Side-chain edits in a minibinder against an Agrobacterium ArsR/SmtB family transcription factor

The surface that the binder covered on this transcription factor was a largely nonpolar patch of helices, bordered by charged residues and loops. The starting design, a 70-residue minibinder, lay against it mainly through its second helix. All structures and outcomes were model predictions, and experiments might show different effects on binding.

Target sequence: MITTASGPTIARIAFLMGDVARATILAALMSGKSLTAGELARIAGVSPQTSSGHLSKLLEARLVEVERQGRFHYYRLASSEVADALEALSIVAASRPTKFFRPGPKDTQLRLARTCYDHLAGKLGLAIADALQEREAIVVKEGSAFVTNFGHDFLADFGVDVHAGKRSKPLCKTCLDWSERRHHFSGRVGTSLLNRMLDLKWIKRVDQSRAVSVLPTGEQGLLKVFGVRVSDLRDQPSSTL

Starting binder sequence: SEPDFDAMSPEEQAEYMGQELLDDLMKYYNQMKEDGYDVTEEDKEALEYLAEKMGNLYLAILEAEEAEAQ

Predicted structure:
Amino acid sequence: MITTASGPTIARIAFLMGDVARATILAALMSGKSLTAGELARIAGVSPQTSSGHLSKLLEARLVEVERQGRFHYYRLASSEVADALEALSIVAASRPTKFFRPGPKDTQLRLARTCYDHLAGKLGLAIADALQEREAIVVKEGSAFVTNFGHDFLADFGVDVHAGKRSKPLCKTCLDWSERRHHFSGRVGTSLLNRMLDLKWIKRVDQSRAVSVLPTGEQGLLKVFGVRVSDLRDQPSSTL
Amino acid sequence: SEPDFDAMSPEEQAEYMGQELLDDLMKYYNQMKEDGYDVTEEDKEALEYLAEKMGNLYLAILEAEEAEAQ
């Protein structure tokens, strides 16, 4: 035993995520939707009593949250960090680490643009991160991301409210895009950029998918504001290994 | 004297546990490579990614517990 008092907590998290029914429940919540215990029981293929037991364990471990609305209890992932850990586990479990969110022929849309729980990912997310760095709006030093004074003004002019969202969430973080081996931005900035582009109708979510469609207004706006030409991204080859 | 684990800040504790996990995963990776399994650089990177994300999750849980206690 080389674990300390905190070691059982990591082992407990891994143990809880390793059960088939609990993994299925967590995967169902990856979209960011809140679901009832009954809905989760059906999705996991278990009895309501078994589902309730699993949800109690996930709550205790802070992997999910619950909100009561009238007589119903709705569950969601406790944080984006839970979603990130689930993604990482899925990549390892697949034995094909470059393919988790990399589309096959049918999934070209996912490679172009998708959500990573609460921020933009894929070739588009990377292109925006590059544009922000080229403009010196965001500076990356030693793995940390910092929004400059120019960056605050630039984001505010775009309508990004960096004060929105949870105060405990970092302002800006780098997030490795596993399939492209490059970093996009997360944190409050990443979330606000995603929400702003949705509000502007530059992008829309694809139903029942993590894919994001870029609309014609978004193609023009991305070029005008960020210097990002979406047609160039569609022609980009996948990263080589 | 060096501070013990329980004296570390939540950020220091998460970094320590993430590094411990990474070290264990790299030991596993290197053993598979030495045993002749067809492991790749992408497999190594996936394990590094896992260690990073588990460390981040652990920190988020510690911070949530600290906020609840206040």
């Amino acid at each position: 035993m080389i674990t300390t008092a905190s070691g059982p907590t990591i082992a407990r998290i891994a143990f809880l995520m390793g059960d088939v029914a609990r993994a299925t429940i967590l995967a169902a919540l990856m979209s960011g939707k809140s679901l009832t215990a009954g809905e989760l029981a059906r999705i996991a293929g278990v009895s309501p009593q078994t589902s309730s037991g699993h949800l109690s364990k996930l709550l205790e471990a802070r992997l999910v949250e619950v909100e009561r609305q009238g007589r119903f209890h709705y569950y969601r992932l406790a944080s984006s960090e839970v979603a990130d850990a689930l993604e990482a586990l899925s990549i390892v479990a697949a034995s094909r680490p470059t393919k988790f969110f990399r589309p096959g022929p049918k999934d070209t849309q996912l490679r172009l643009a998708r959500t990573c729980y609460d921020h933009l990912a894929g070739k588009l997310g990377l292109a925006i991160a590059d544009a922000l760095q080229e403009r010196e709006a965001i500076v990356v030093k030693e793995g940390s991301a910092f929004v400059t004074n120019f960056g605050h003004d630039f984001l505010a002019d775009f309508g990004v409210d960096v004060h929105a969202g949870k105060r405990s969430k970092p302002l800006c973080k780098t997030c490795l895009d596993w399939s492209e081996r490059r970093h996009h931005f997360s944190g409050r900035v990443g979330t606000s950029l995603l929400n702003r582009m949705l509000d502007l109708k530059w992008i829309k979510r694809v139903d029942q998918s993590r894919a994001v469609s870029v609309l014609p207004t978004g193609e023009q706006g991305l070029l005008k504001v960020f210097g990002v030409r979406v047609s160039d991204l569609r022609d980009q080859p996948s990263s080589t290994l | 004297s060096e501070p013990d684990f329980d004296a570390m800040s939540p950020e220091e504790q998460a970094e320590y546990m993430g590094q411990e996990l990474l070290d264990d995963l790299m030991k596993y990776y290197n053993q598979m490579k030495e045993d002749g399994y067809d492991v790749t650089e992408e497999d190594k990177e996936a394990l590094e990614y896992l260690a990073e994300k588990m460390g981040n999750l652990y920190l988020a849980i510690l911070e949530a517990e600290e906020a609840e206690a206040q």

Each variant was made from the running best, initially the starting design, and compared with it. Edited positions always belong to the binder.

The first variant changed glutamate 45 to aspartate and leucine 57 to arginine. Glu45 had formed a salt bridge with target Arg181, and Leu57 had rested against target Leu63, Glu81, Val82 and Ala85. It ranked far worse, and no reliable binding mode emerged. A charge in that mostly nonpolar pocket was a plausible cause, though the edits were not separated.

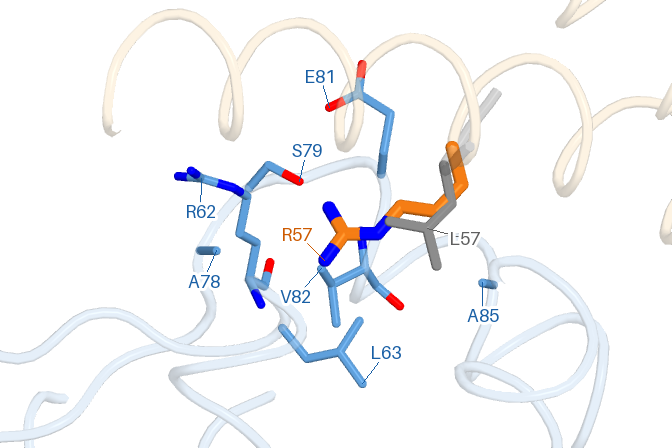
Leucine 57 to arginine near target Leu63, Glu81 and Val82, with the old side chain gray, the new one orange and the target blue. Throughout, dashed lines are the polar contacts of just the one model drawn; the text follows the consensus of the predictions, so the two can differ.

Next came aspartate 43 to asparagine, at a second-helix position with no persistent target contact. The predicted effect was positive, and this became the running best. Asn43 made no lasting contact either, so contacts did not explain the gain; removing the charge may have helped.

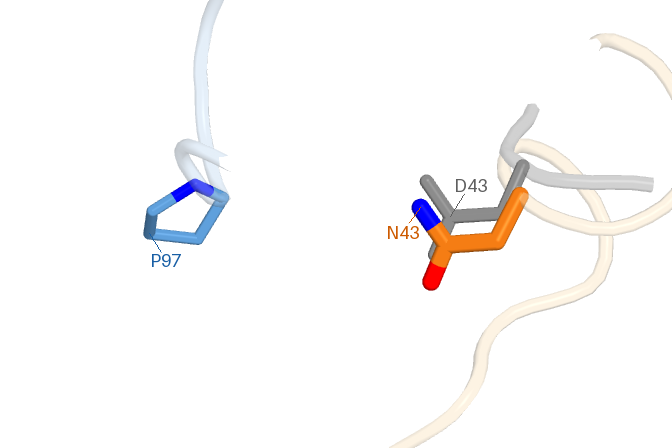
Aspartate 43 to asparagine near target Pro97.

Leucine 57 to alanine shortened the side chain lying against target Leu63, Glu81 and Val82. This variant ranked far lower and could not be placed with confidence. Alanine probably left the pocket underfilled.

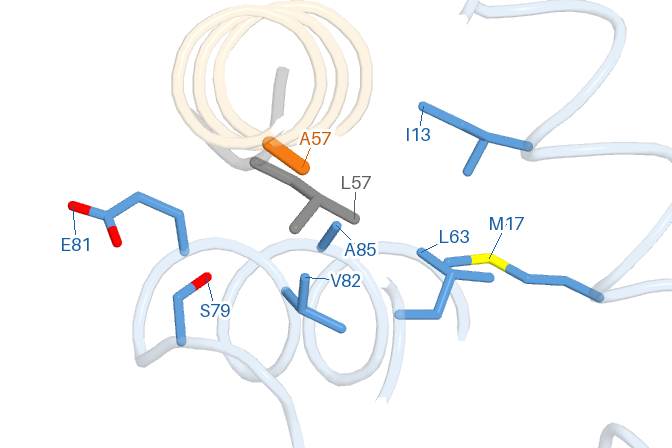
Leucine 57 to alanine near target Leu63, Glu81 and Val82.

Methionine 17 to glutamate, glutamate 45 to leucine and glycine 55 to alanine were combined. Met17, in the first helix, had touched target Ile10, Gly55 had grazed it, and Glu45 had met target Trp178 and Arg181. The variant ranked higher, and all three edits were carried forward. Both Ile10 contacts persisted, while Leu45 had no regular partner, so the Arg181 salt bridge was dispensable here. Alanine may have steadied the helix, but no edit could be credited individually.

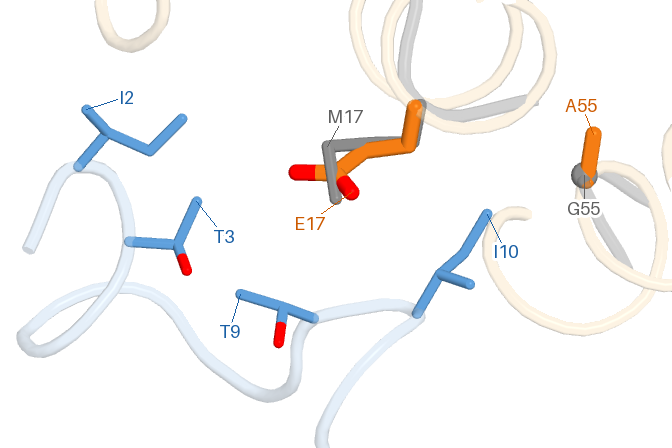
Methionine 17 to glutamate and glycine 55 to alanine near target Thr9 and Ile10.

Another variant carried glutamate 17 to arginine, tyrosine 49 to lysine and lysine 53 to arginine. Glu17 had touched target Ile10. On the second helix, Tyr49 had hydrogen-bonded to target Glu87 and covered Ala88 and Ile91, while Lys53 lay over target Asp84, Ala85 and Ala88. The predicted effect was strongly negative, leaving no dependable pose. Losing the aromatic ring may have contributed.

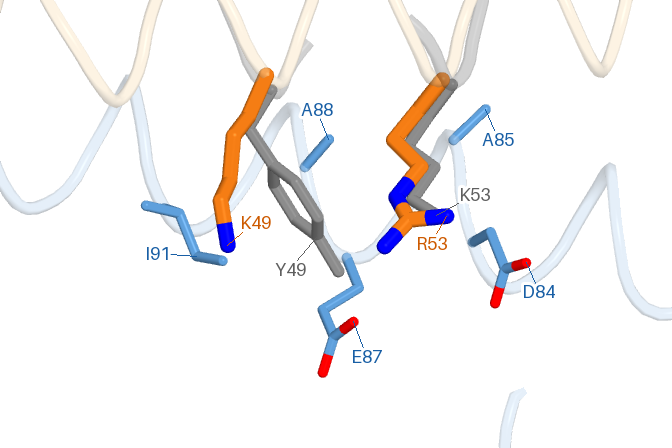
Tyrosine 49 to lysine and lysine 53 to arginine near target Asp84, Glu87, Ala88 and Ile91.

Glutamate 17 to leucine, beside target Ile10, was paired with asparagine 43 to aspartate. In the running best, Asn43 now hydrogen-bonded to the backbone of target Ser95 and touched Pro97. The pair ranked much worse. The binder shifted, Asp43 lost both contacts, and Leu17 only brushed Ile10. Unlike asparagine, aspartate normally cannot donate a side-chain hydrogen bond, which could account for part of the loss.

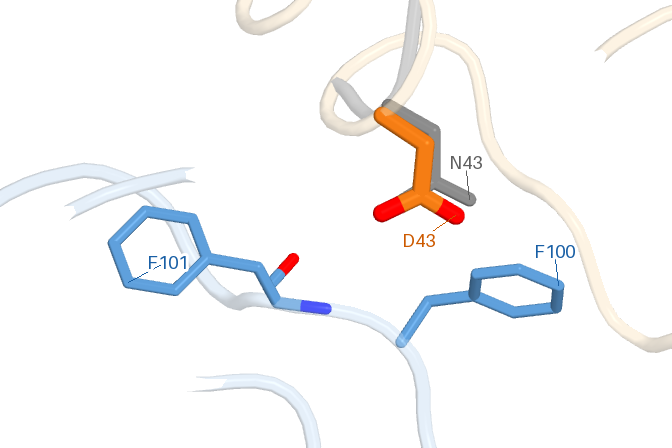
Asparagine 43 to aspartate, with target Phe100 and Phe101.

Glutamine 13 to isoleucine and asparagine 30 to aspartate altered two first-helix residues that had no consistent target contact. This variant ranked better and became the running best. Neither new residue engaged the target, leaving the gain unexplained by contacts.

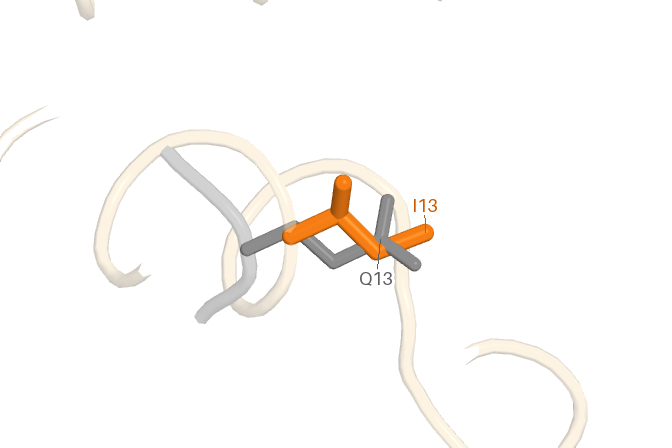
Glutamine 13 to isoleucine, with no target residue close enough to be drawn.

Leucine 21 to phenylalanine, against target Ile10, accompanied leucine 57 to phenylalanine, against target Leu63, Glu81 and Val82. The ranking fell far lower, with no trustworthy placement. Together with the arginine and alanine results, this suggested that the pocket at position 57 suited a medium-sized aliphatic side chain, although Phe21 might also have contributed.

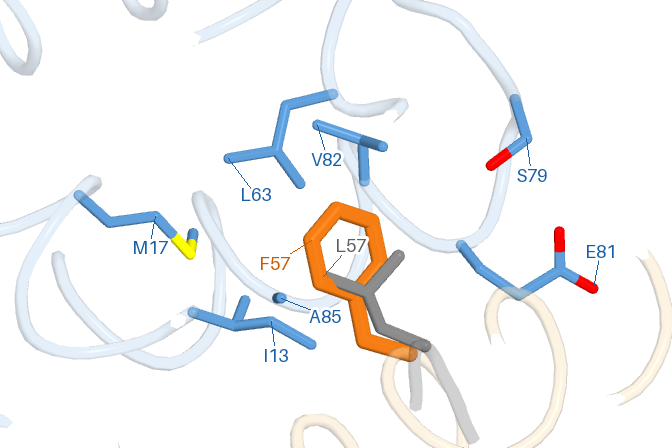
Leucine 57 to phenylalanine near target Leu63, Glu81 and Val82.

Glycine 18 to leucine, glutamine 31 to tryptophan and asparagine 43 to serine followed. Gly18 had skimmed target Ile10, Gln31 had no regular partner, and Asn43 had held target Ser95 and Pro97. The variant ranked far worse. Leu18 and Trp31 added no firm contacts, Ser43 made only glancing ones, and binder Asp35 and Tyr37 lost target Lys99. Serine was perhaps too short to replace the amide.

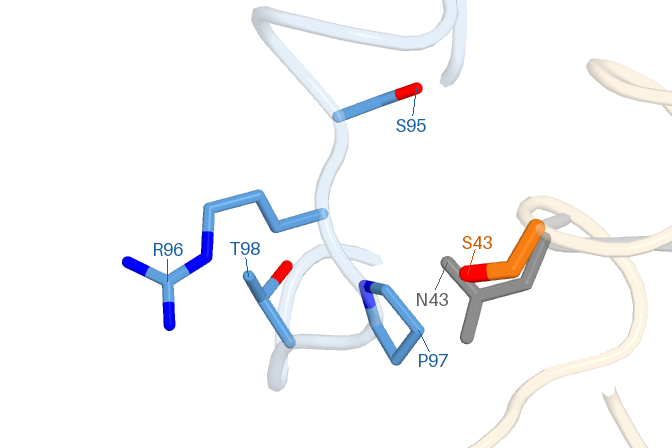
Asparagine 43 to serine near target Ser95, Arg96 and Pro97.

Aspartate 38 to tyrosine altered the binder's loop, where Asp38 had touched target Phe100 and shared a backbone-to-backbone hydrogen bond with Thr98. The ranking was essentially unchanged, and the edit was not kept. The pose shifted, and Tyr38 additionally reached target Lys99 and Phe101. The backbone bond survived and may have mattered more than the side chain.

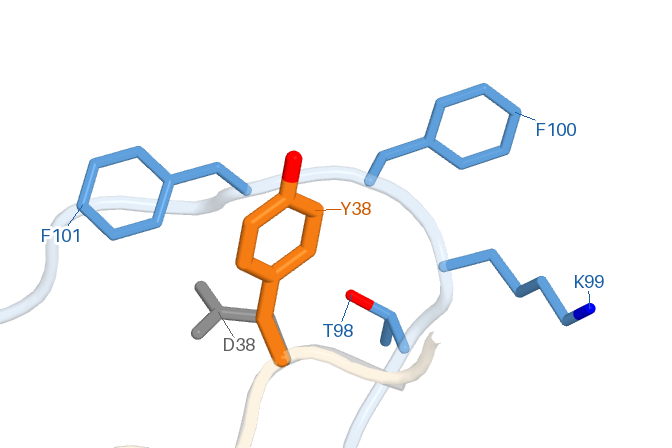
Aspartate 38 to tyrosine near target Thr98, Lys99, Phe100 and Phe101.

Tyrosine 58 to phenylalanine was tested with alanine 60 to valine. These second-helix residues had contacted target Thr9, Ile10 and Ile13, and target Glu81, respectively. The predicted effect was about neutral, and the running best stood. Those contacts remained, Phe58 added target Pro8, and binder Glu17 gained a hydrogen bond to the backbone of target Ile10. The tyrosine hydroxyl appeared dispensable.

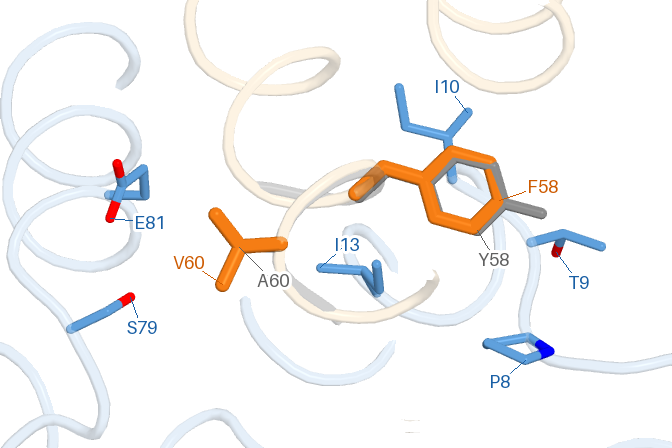
Tyrosine 58 to phenylalanine and alanine 60 to valine near target Thr9, Ile10, Ile13 and Glu81.

Asparagine 43 to aspartate was then combined with methionine 54 to phenylalanine. Asn43 had engaged target Ser95 and Pro97, and Met54 had nestled among target Ile10, Ile13, Ala14 and Met17. This pair ranked much lower. Phe54 also reached target Ala85 and Leu89, but the binder moved, Asp43 lost its hydrogen bond, and binder Tyr29 left Pro97. Since aspartate had already trailed asparagine, the ring could not be blamed with certainty.

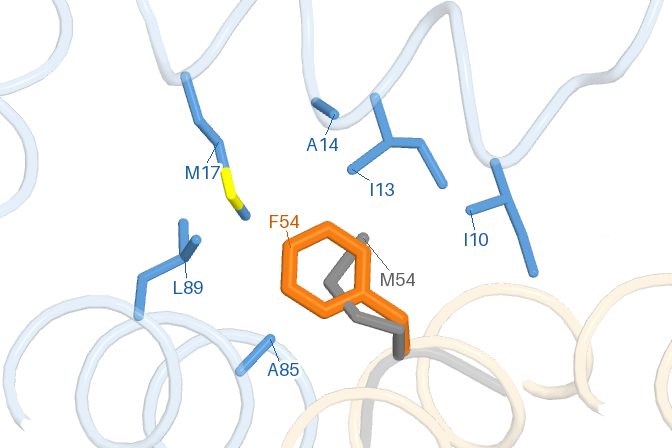
Methionine 54 to phenylalanine among target Ile10, Ile13, Ala14, Met17, Ala85 and Leu89.

Tyrosine 37 to tryptophan enlarged a loop residue lying along target Pro97, Thr98 and Lys99. Its predicted effect was negative. Trp37 kept those partners, but the backbone hydrogen bond between binder Asp35 and target Lys99 disappeared, perhaps because the larger ring disturbed the fit between the loops.

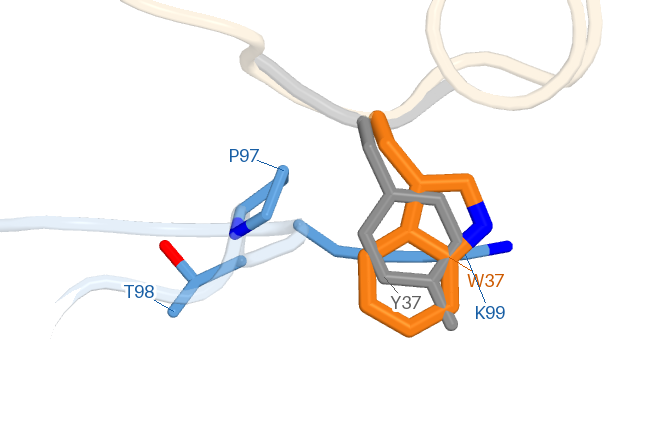
Tyrosine 37 to tryptophan near target Pro97, Thr98 and Lys99.

Alanine 55 to leucine came with isoleucine 61 to valine. Ala55 had grazed target Ile10, and Ile61 had pressed against target Ile13 and Arg62. The variant ranked worse. Leu55 gained no firm contact and Val61 only brushed its neighbors, suggesting that the shorter side chain loosened the packing.

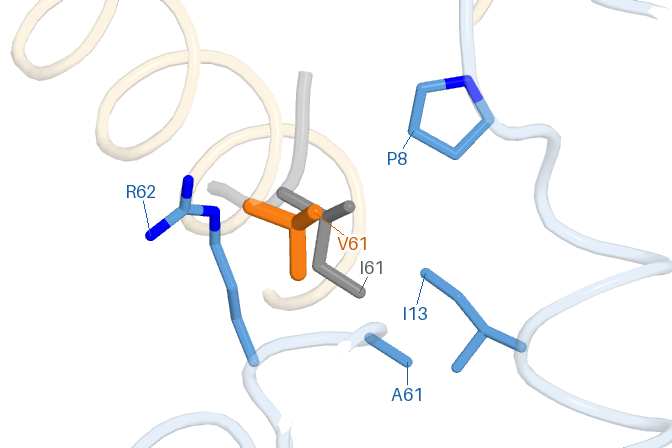
Isoleucine 61 to valine near target Pro8, Ile13, Ala61 and Arg62.

The first helix received glutamate 17 to lysine, leucine 21 to phenylalanine and tyrosine 28 to phenylalanine. Glu17 and Leu21 had touched target Ile10, while Tyr28 had no stable partner. This combination ranked lower. Both Ile10 contacts remained and Phe21 added target Ala14, so the contacts offered no explanation.

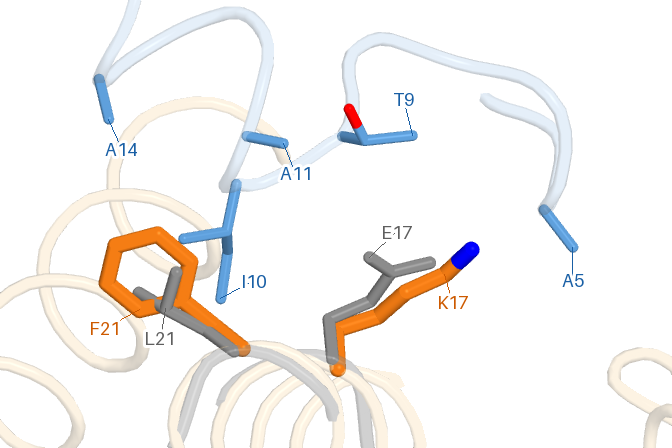
Glutamate 17 to lysine and leucine 21 to phenylalanine near target Ile10 and Ala14.

Tyrosine 29 to lysine replaced a first-helix ring resting on target Pro97. The predicted effect was large and negative. Lys29 found no lasting partner, and the binder shifted. Aromatic rings pack well against proline, and a flexible, charged chain probably could not substitute.

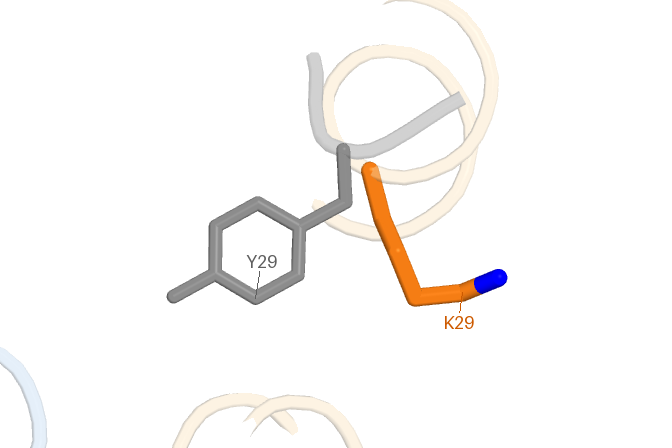
Tyrosine 29 to lysine, with no target residue close enough to be drawn.

Tyrosine 29 to tryptophan, glycine 36 to serine and leucine 50 to isoleucine were made together. Tyr29 had touched target Pro97, Gly36 in the loop had skimmed target Lys99, and Leu50 had sat against target Ala88, Leu89 and Val92. The result ranked far worse. The pose moved, Trp29 and Ser36 lost their contacts, and Ile50 no longer reached Leu89. Shape may have mattered as much as aromatic or nonpolar character, though the edits were not isolated.

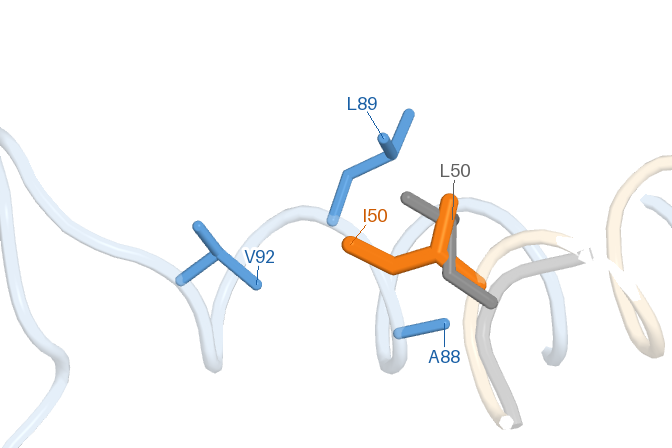
Leucine 50 to isoleucine near target Ala88, Leu89 and Val92.

Tyrosine 49 to aspartate removed the ring that had covered target Ala88 and Ile91 and hydrogen-bonded to Glu87. It ranked lower. Asp49 only grazed target Ala88 and Leu176, and binder Asp35 lost its bond to target Lys99. Reduced packing and repulsion from Glu87 were both plausible causes.

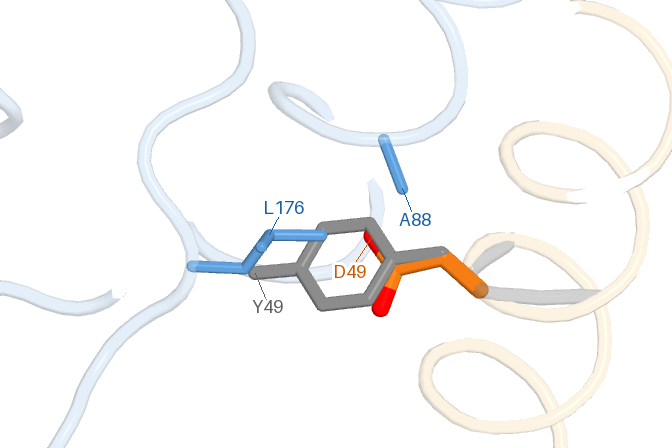
Tyrosine 49 to aspartate near target Ala88 and Leu176.

The overall best was the seventh variant, carrying Ile13, Glu17, Asp30, Asn43, Leu45 and Ala55. It ranked far better than the starting design and had a confidently predicted interface.

Final binder sequence: SEPDFDAMSPEEIAEYEGQELLDDLMKYYDQMKEDGYDVTEENKLALEYLAEKMANLYLAILEAEEAEAQ

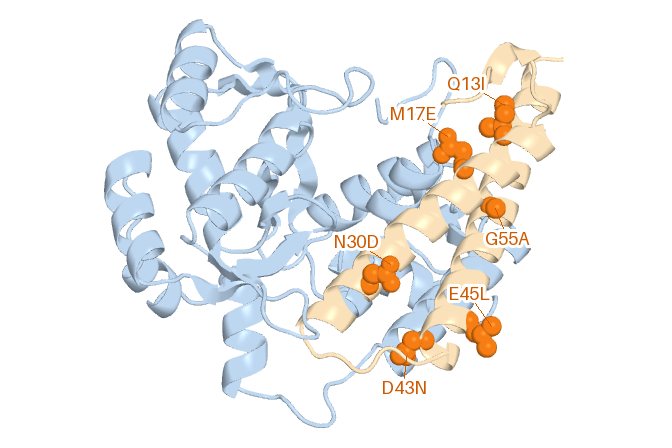
The final complex, with the target pale blue, the binder pale orange and side chains differing from the start as orange spheres.

The predictions favored a closely fitted nonpolar face on the binder's second helix: Leu57 against target Leu63 and Val82, Leu50 against Leu89 and Val92, and Met54, Ile61 and an aromatic residue at 58 around target Ile13. Leu57 had the firmest support, while the evidence for Leu50, Met54 and Ile61 came from combined edits. They also favored binder Tyr49 beside target Glu87 and Ile91, and Tyr29, Tyr37 and a neutral amide at 43 along the target loop from Ser95 to Lys99. Binder positions 38 and 60 appeared more permissive. The predictions disfavored shrinking, enlarging or charging residue 57, placing aspartate at 43 or 49, and replacing the tyrosines beside target Pro97, and extra contacts from larger side chains did not by themselves raise the ranking.